Mutations in a helical minibinder against a bacterial cysteine-rich small domain protein

The target was a small, cysteine-rich bacterial protein, or possibly one domain of it.

Target sequence: MSEYYKFFQNKKCEYFPCHKGIPEEDFNCLFCYCPLYTLGKSCGGNCEFLENGVKSCMKCGFPHQRSNYDKIISRFQEIIAVMAASDKGDMPHEM

Starting binder sequence: SEKEEPIREIQKTIRQMQELVRLLRRQVKKRPGSAQSKVYRKMIRSYEEKIRYLQDALRELQN

This is the structural model for those sequences.
């Protein structure tokens, strides 16, 4: 059973729905720009790395499937921890 | 109460999205002109909109 706060559609987006294969009534934008992006190769999704080394998830419809809400929300603590550790561990000597 | 669990979950999600935005902003500040930071700026804007959406949903449940 989906609850109102777990589902969001940005119908003003020029590209809505930006992925095929998901019925419109199940197309969730709540996690557009998926937060698992920050996990790099460990996200478990369908990602690519562009020529400039930047990760692209343009072919990944995983965050848009309404039924994947719990799979994403359950990993938010991991996302925060990885980002916080990266912030602290990357300080250069030049300050 | 039957409203307490949804309220608690929305509040937690808002806090997590706010923390994500804060950490993304720190990464952008380190390398503001990088291609990676262009992606992070789009993420920040996206999650700021969702935080507002969830705050509105929270207000309606509490009224």

The site spanned the target's N-terminal Y4 to F8, the stretch from L30 to Y37, and a helical face from Y69 to D87. The 63-residue binder lay against it with two helices. All structures and binding effects described here were computed, and none was measured.

1. Y47V/A57M changed two positions in the binder's second helix. Y47 had packed against target Y33 and P35 and hydrogen-bonded to the Y33 backbone, while A57 had touched target Y4. Predicted binding was unchanged, and the starting design remained the running best. V47 made no steady contact, whereas M57 reached target Y4 and Y5, so a gain may have offset a loss.

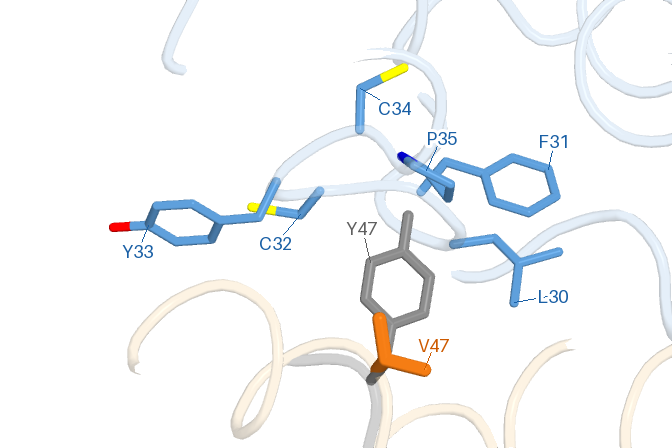
Y47V beside target L30 to P35, with the old side chain gray, the new one orange and target residues blue. Only one of the repeated predictions is pictured each time, with dashes for its possible hydrogen bonds; the text goes by what most predictions agree on, which may be fewer bonds.

2. In L20Y/L24Y/R26K/S46I, the original residues had contacted target F76 (L20), T38 and M83 faintly (L24), D87 (R26), and C32 and Y33 (S46). The set was predicted to be damaging and was dropped. Both tyrosines gained hydrogen bonds and K26 kept the salt bridge, but I46 lost the bond to the target C32 backbone, and binder Y40 left target Y37. No single mutation could be blamed.

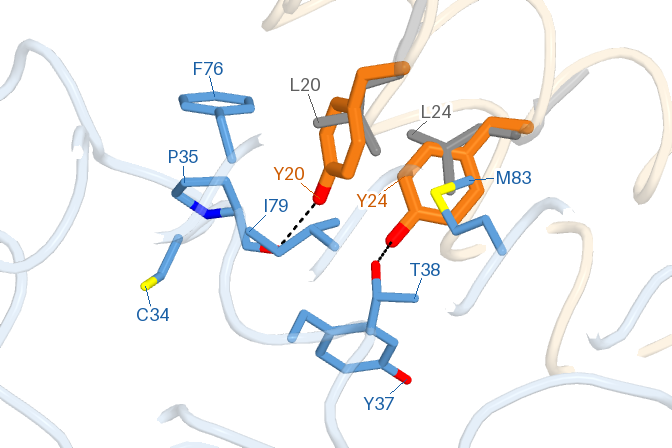
L20Y and L24Y with target P35, T38, F76, I79 and M83.

3. P6F/Q16W put aromatic rings where the binder had touched target Y5 and F76, respectively. Predicted binding was unchanged, so neither was kept. F6 added target M1 and E3, and W16 added I73 and Q77, yet the wider contact brought no evident benefit.

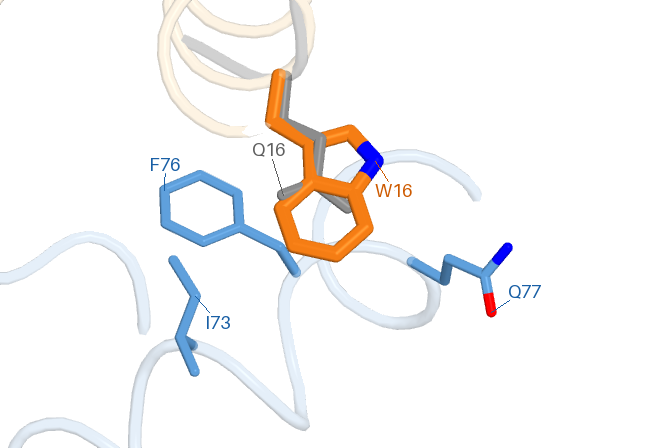
Q16W with target I73, F76 and Q77.

4. Y40F removed the hydroxyl from a binder ring resting on target Y37. It was predicted to be tolerated but was not adopted. F40 kept that contact, suggesting that the hydroxyl contributed little.

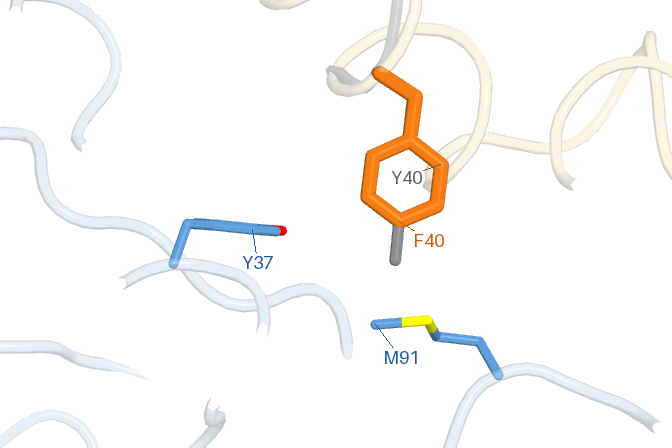
Y40F with target Y37 and M91.

5. E9L/S46Y/Y53F/L54F replaced residues that had hydrogen-bonded to target Y5 and Y69 (E9), the C32 backbone (S46) and the F7 backbone (Y53), or packed on Y5 (L54). With predicted binding unchanged, the running best stood. Y46 spread over target L30 to Y33, F53 met Y5, F8 and L30, and F54 added Y69. L9 lost steady contact and binder K50 lost backbone bonds, perhaps cancelling those gains.

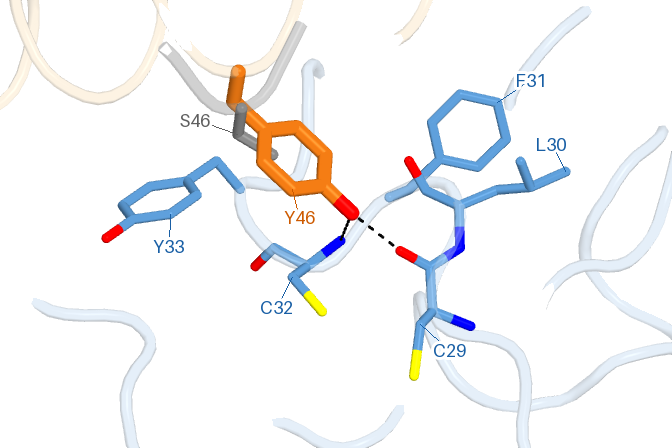
S46Y with target C29 to Y33.

6. P6D placed an acid near the start of the binder's first helix, where proline had touched target Y5. The mutation was predicted to be tolerated and was not retained. D6 added a hydrogen bond to Y5, which may have been worth little in competition with water.

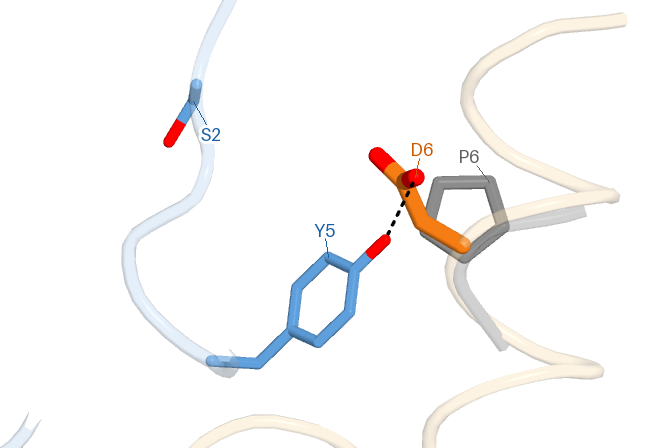
P6D with target S2 and Y5.

7. P6H set a histidine at the same contact with target Y5. Predicted binding was unchanged, and proline stayed. H6 hydrogen-bonded to Y5 and touched target E3, so this position seemed indifferent to quite varied chemistry.

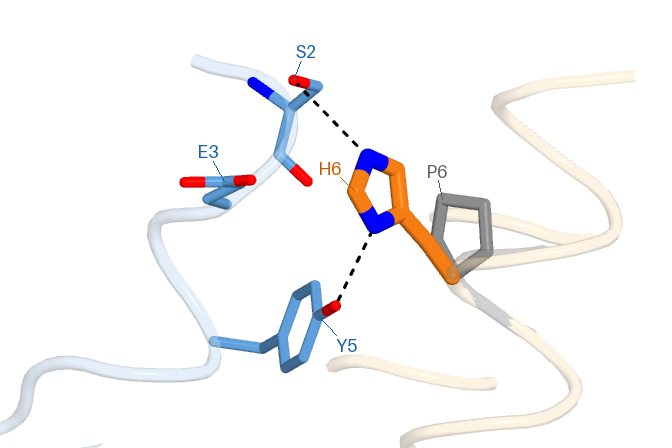
P6H with target S2, E3 and Y5.

8. E9D/Q16N/L20Y/Y53F altered the binder's contacts with target Y5 and Y69 (E9), F76 (Q16 and L20), and F7 and F8 (Y53). The combination was predicted to be tolerated and was not carried forward. D9 only grazed Y5, N16 stayed on F76, and F53 packed as in design 5. Y20 bonded to the target P35 backbone and reached I79, I80 and M83. Tyrosine could evidently fit here, so it was unlikely to explain design 2 alone.

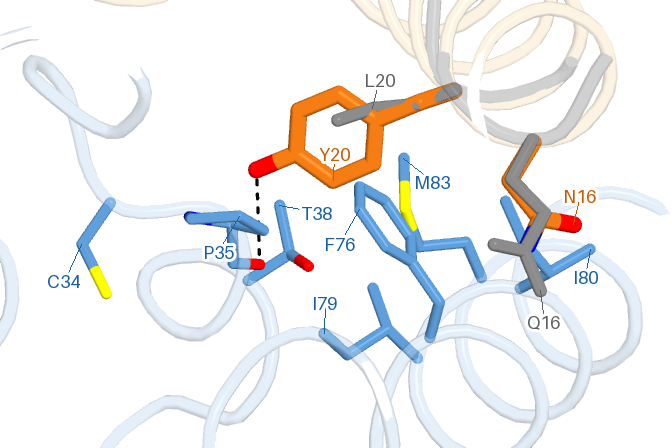
L20Y and Q16N with target P35, T38, F76, I79, I80 and M83.

9. L54W enlarged a second-helix residue that had packed only on target Y5. Predicted binding was improved, and this design became the running best. W54 packed against target L30, F31 and Y69 and hydrogen-bonded to the Y5 backbone, although binder E9 and M17 gave up some contacts. The indole probably suited this hydrophobic site by combining a broad ring with an NH donor, which leucine and phenylalanine lack.

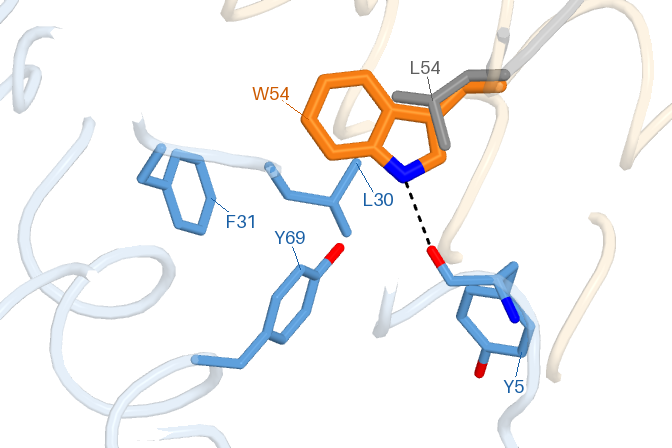
L54W with target Y5, L30, F31 and Y69.

10. L20I/Y53F was built on the W54 design, in which L20 touched target F76 and I79, and Y53 packed on Y5, F8 and L30 while bonding to the Y4 and F7 backbones. The pair was predicted to be advantageous and gave a new running best. I20 added target I80, and F53 kept the packing without the hydrogen bonds. A better hydrophobic fit was plausible, but neither mutation was tested alone, and Y53F had appeared in two neutral designs.

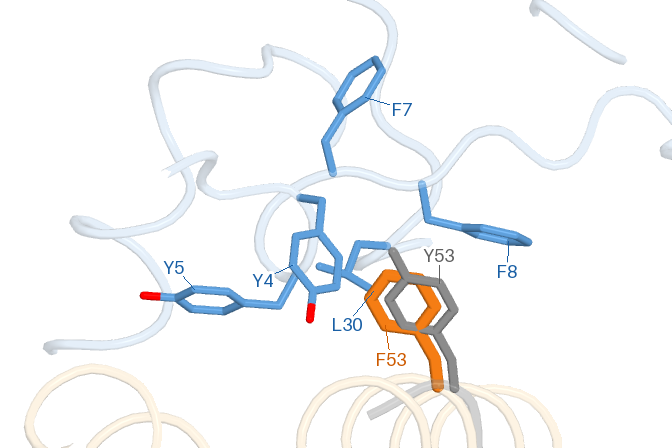
Y53F with target Y4, Y5, F7, F8 and L30.

11. E9D/K50D shortened an acid bonded to target Y5 and reversed the charge of a lysine lying on target F8 and L30. Predicted binding was unchanged, and both were set aside. D9 kept its bond and D50 touched only L30, suggesting that the lysine's reach and charge were dispensable.

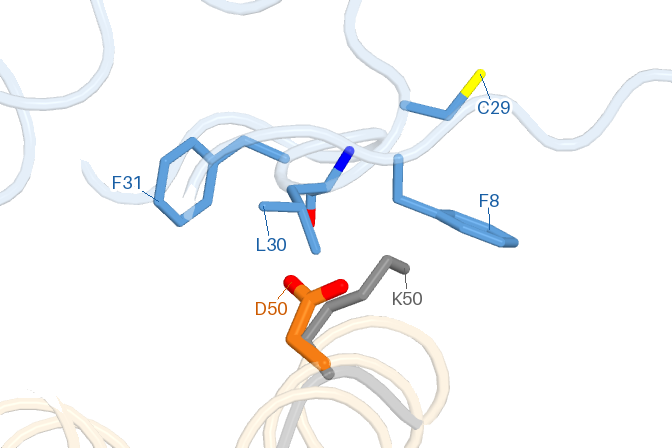
K50D with target F8, C29, L30 and F31.

12. Q27M/V39I changed a glutamine that brushed target D87 and M91 and a valine on target Y37. The pair was predicted to be tolerated, leaving the running best in place. M27 made only glancing contacts and I39 still touched just Y37, so the added hydrophobicity apparently found little to bury.

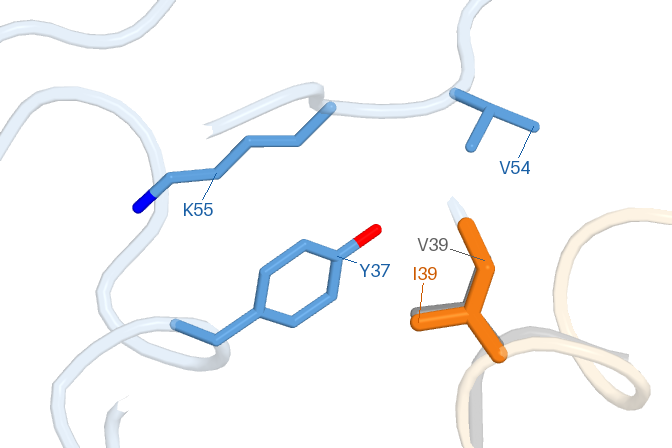
V39I with target Y37, V54 and K55.

13. A57K lengthened a binder residue that packed on target Y4 and bonded to it through its own backbone. Predicted binding was unchanged, and alanine was retained. K57 packed on target Y5 instead, seemingly an even exchange.

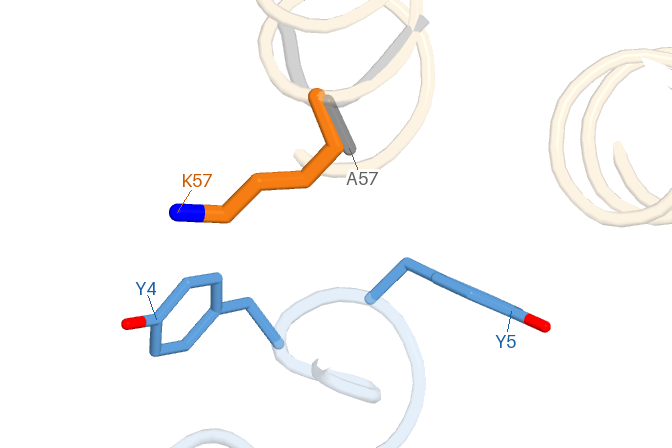
A57K with target Y4 and Y5.

14. P6A/Q16N/Y47L/W54L replaced residues contacting target Y5 (P6), F76 and I80 (Q16), Y33 to P35 (Y47), and Y5, L30 and F31 (W54). Predicted binding was reduced, and the set was discarded. A6 and N16 kept their packing, with N16 also bonding to target Q77, but L47 and L54 hardly reached the target. Given design 9, losing the tryptophan was a likely cause, and Y47L may have contributed.

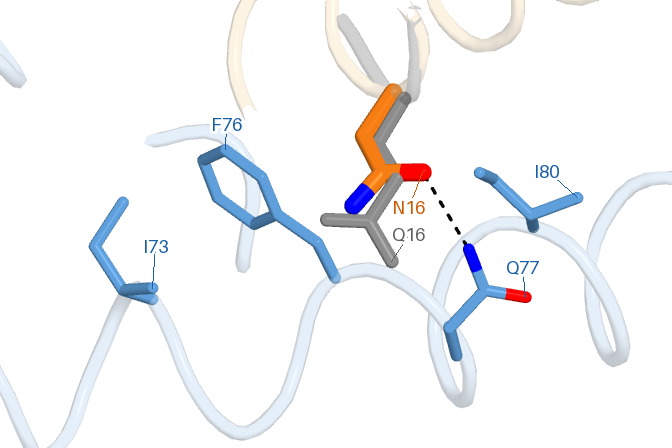
Q16N with target I73, F76, Q77 and I80.

15. Q16R/R31H/M43E/Y47L involved the binder's contacts with target F76 and I80 (Q16), Y33 and Y37 (M43), and Y33 to P35 (Y47), plus a loop arginine with no steady partner. The set was predicted to be severely damaging and was dropped. R16 added a bond to target Q77, H31 stayed clear, and L47 lost the backbone bonds. E43 remained between the target tyrosines, where desolvating a carboxylate could be costly. Since Y47V had been tolerated in design 1, losing that ring seemed insufficient as the sole explanation.

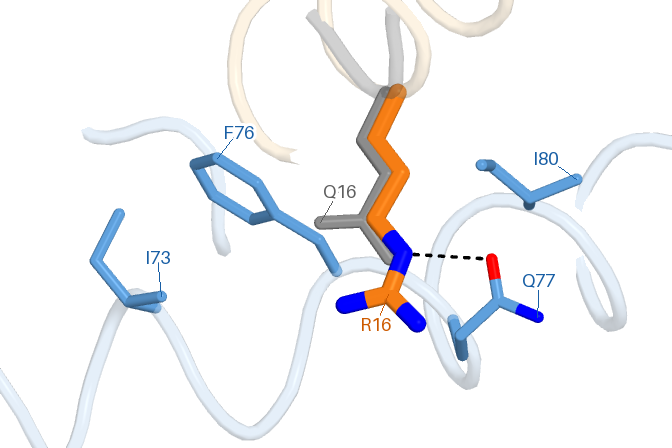
Q16R with target I73, F76, Q77 and I80.

16. K3R/I10V/K42P/K50D changed residues that grazed target M1 (K3) or packed on Y5 (I10), Y33 (K42), and F8 and L30 (K50). Predicted binding was improved, making this the running best. R3 had no steady contact, while V10, P42 and D50 stayed on Y5, Y33 and L30. Binder W54 gained a bond to target Y69, and binder E9 formed a salt bridge with target K6 but also neared target D70. The contacts did not clearly explain the gain, as K50D and that W54 bond had both appeared in the neutral design 11.

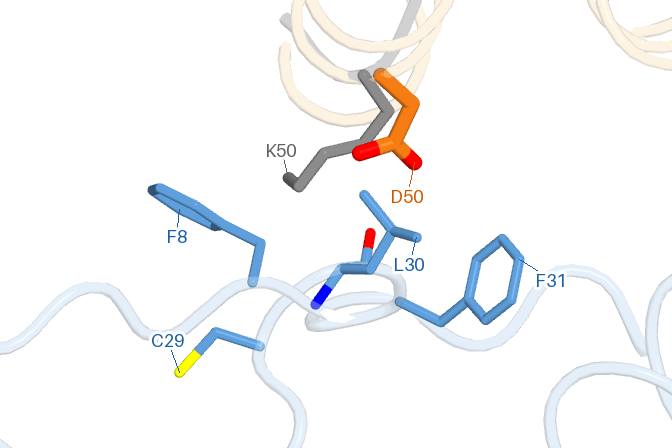
K50D with target F8, C29, L30 and F31.

Design 16 was the best overall, carrying K3R/I10V/L20I/K42P/K50D/Y53F/L54W. Its predicted binding was greatly improved over the start, and its interface was modelled with confidence.

Final binder sequence: SEREEPIREVQKTIRQMQEIVRLLRRQVKKRPGSAQSKVYRPMIRSYEEDIRFWQDALRELQN

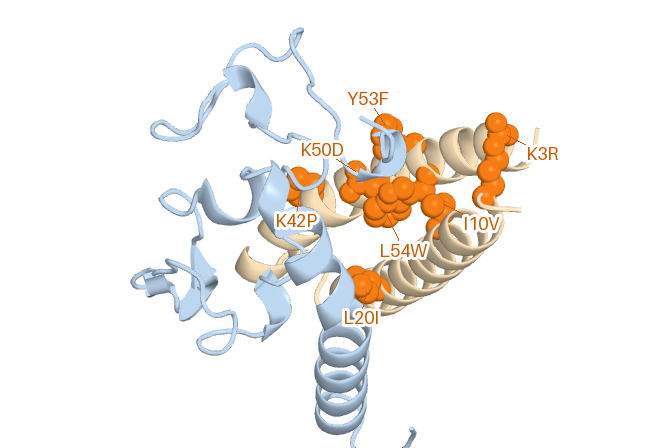
The final complex, with the target pale blue, the binder pale orange and side chains that differ from the start as orange spheres.

The predictions favored a largely hydrophobic, aromatic interface. The clearest preference was for tryptophan at binder position 54, against target L30, F31 and Y69 and bonded to the Y5 backbone. They also favored, as a pair, phenylalanine at 53 on target Y5, F8 and L30 and isoleucine at 20 on target F76, I79 and I80. Binder M43 and Y47 covered target Y33 to Y37, and basic residues at 26 and 30 paired with target D87, although none was tested in isolation. Binder positions 6, 40 and 57 accepted substitution, and extra contacts there brought no predicted gain. The predictions argued against returning to leucine at 54 and, less specifically, against sets combining leucine at 47 with an acid at 43.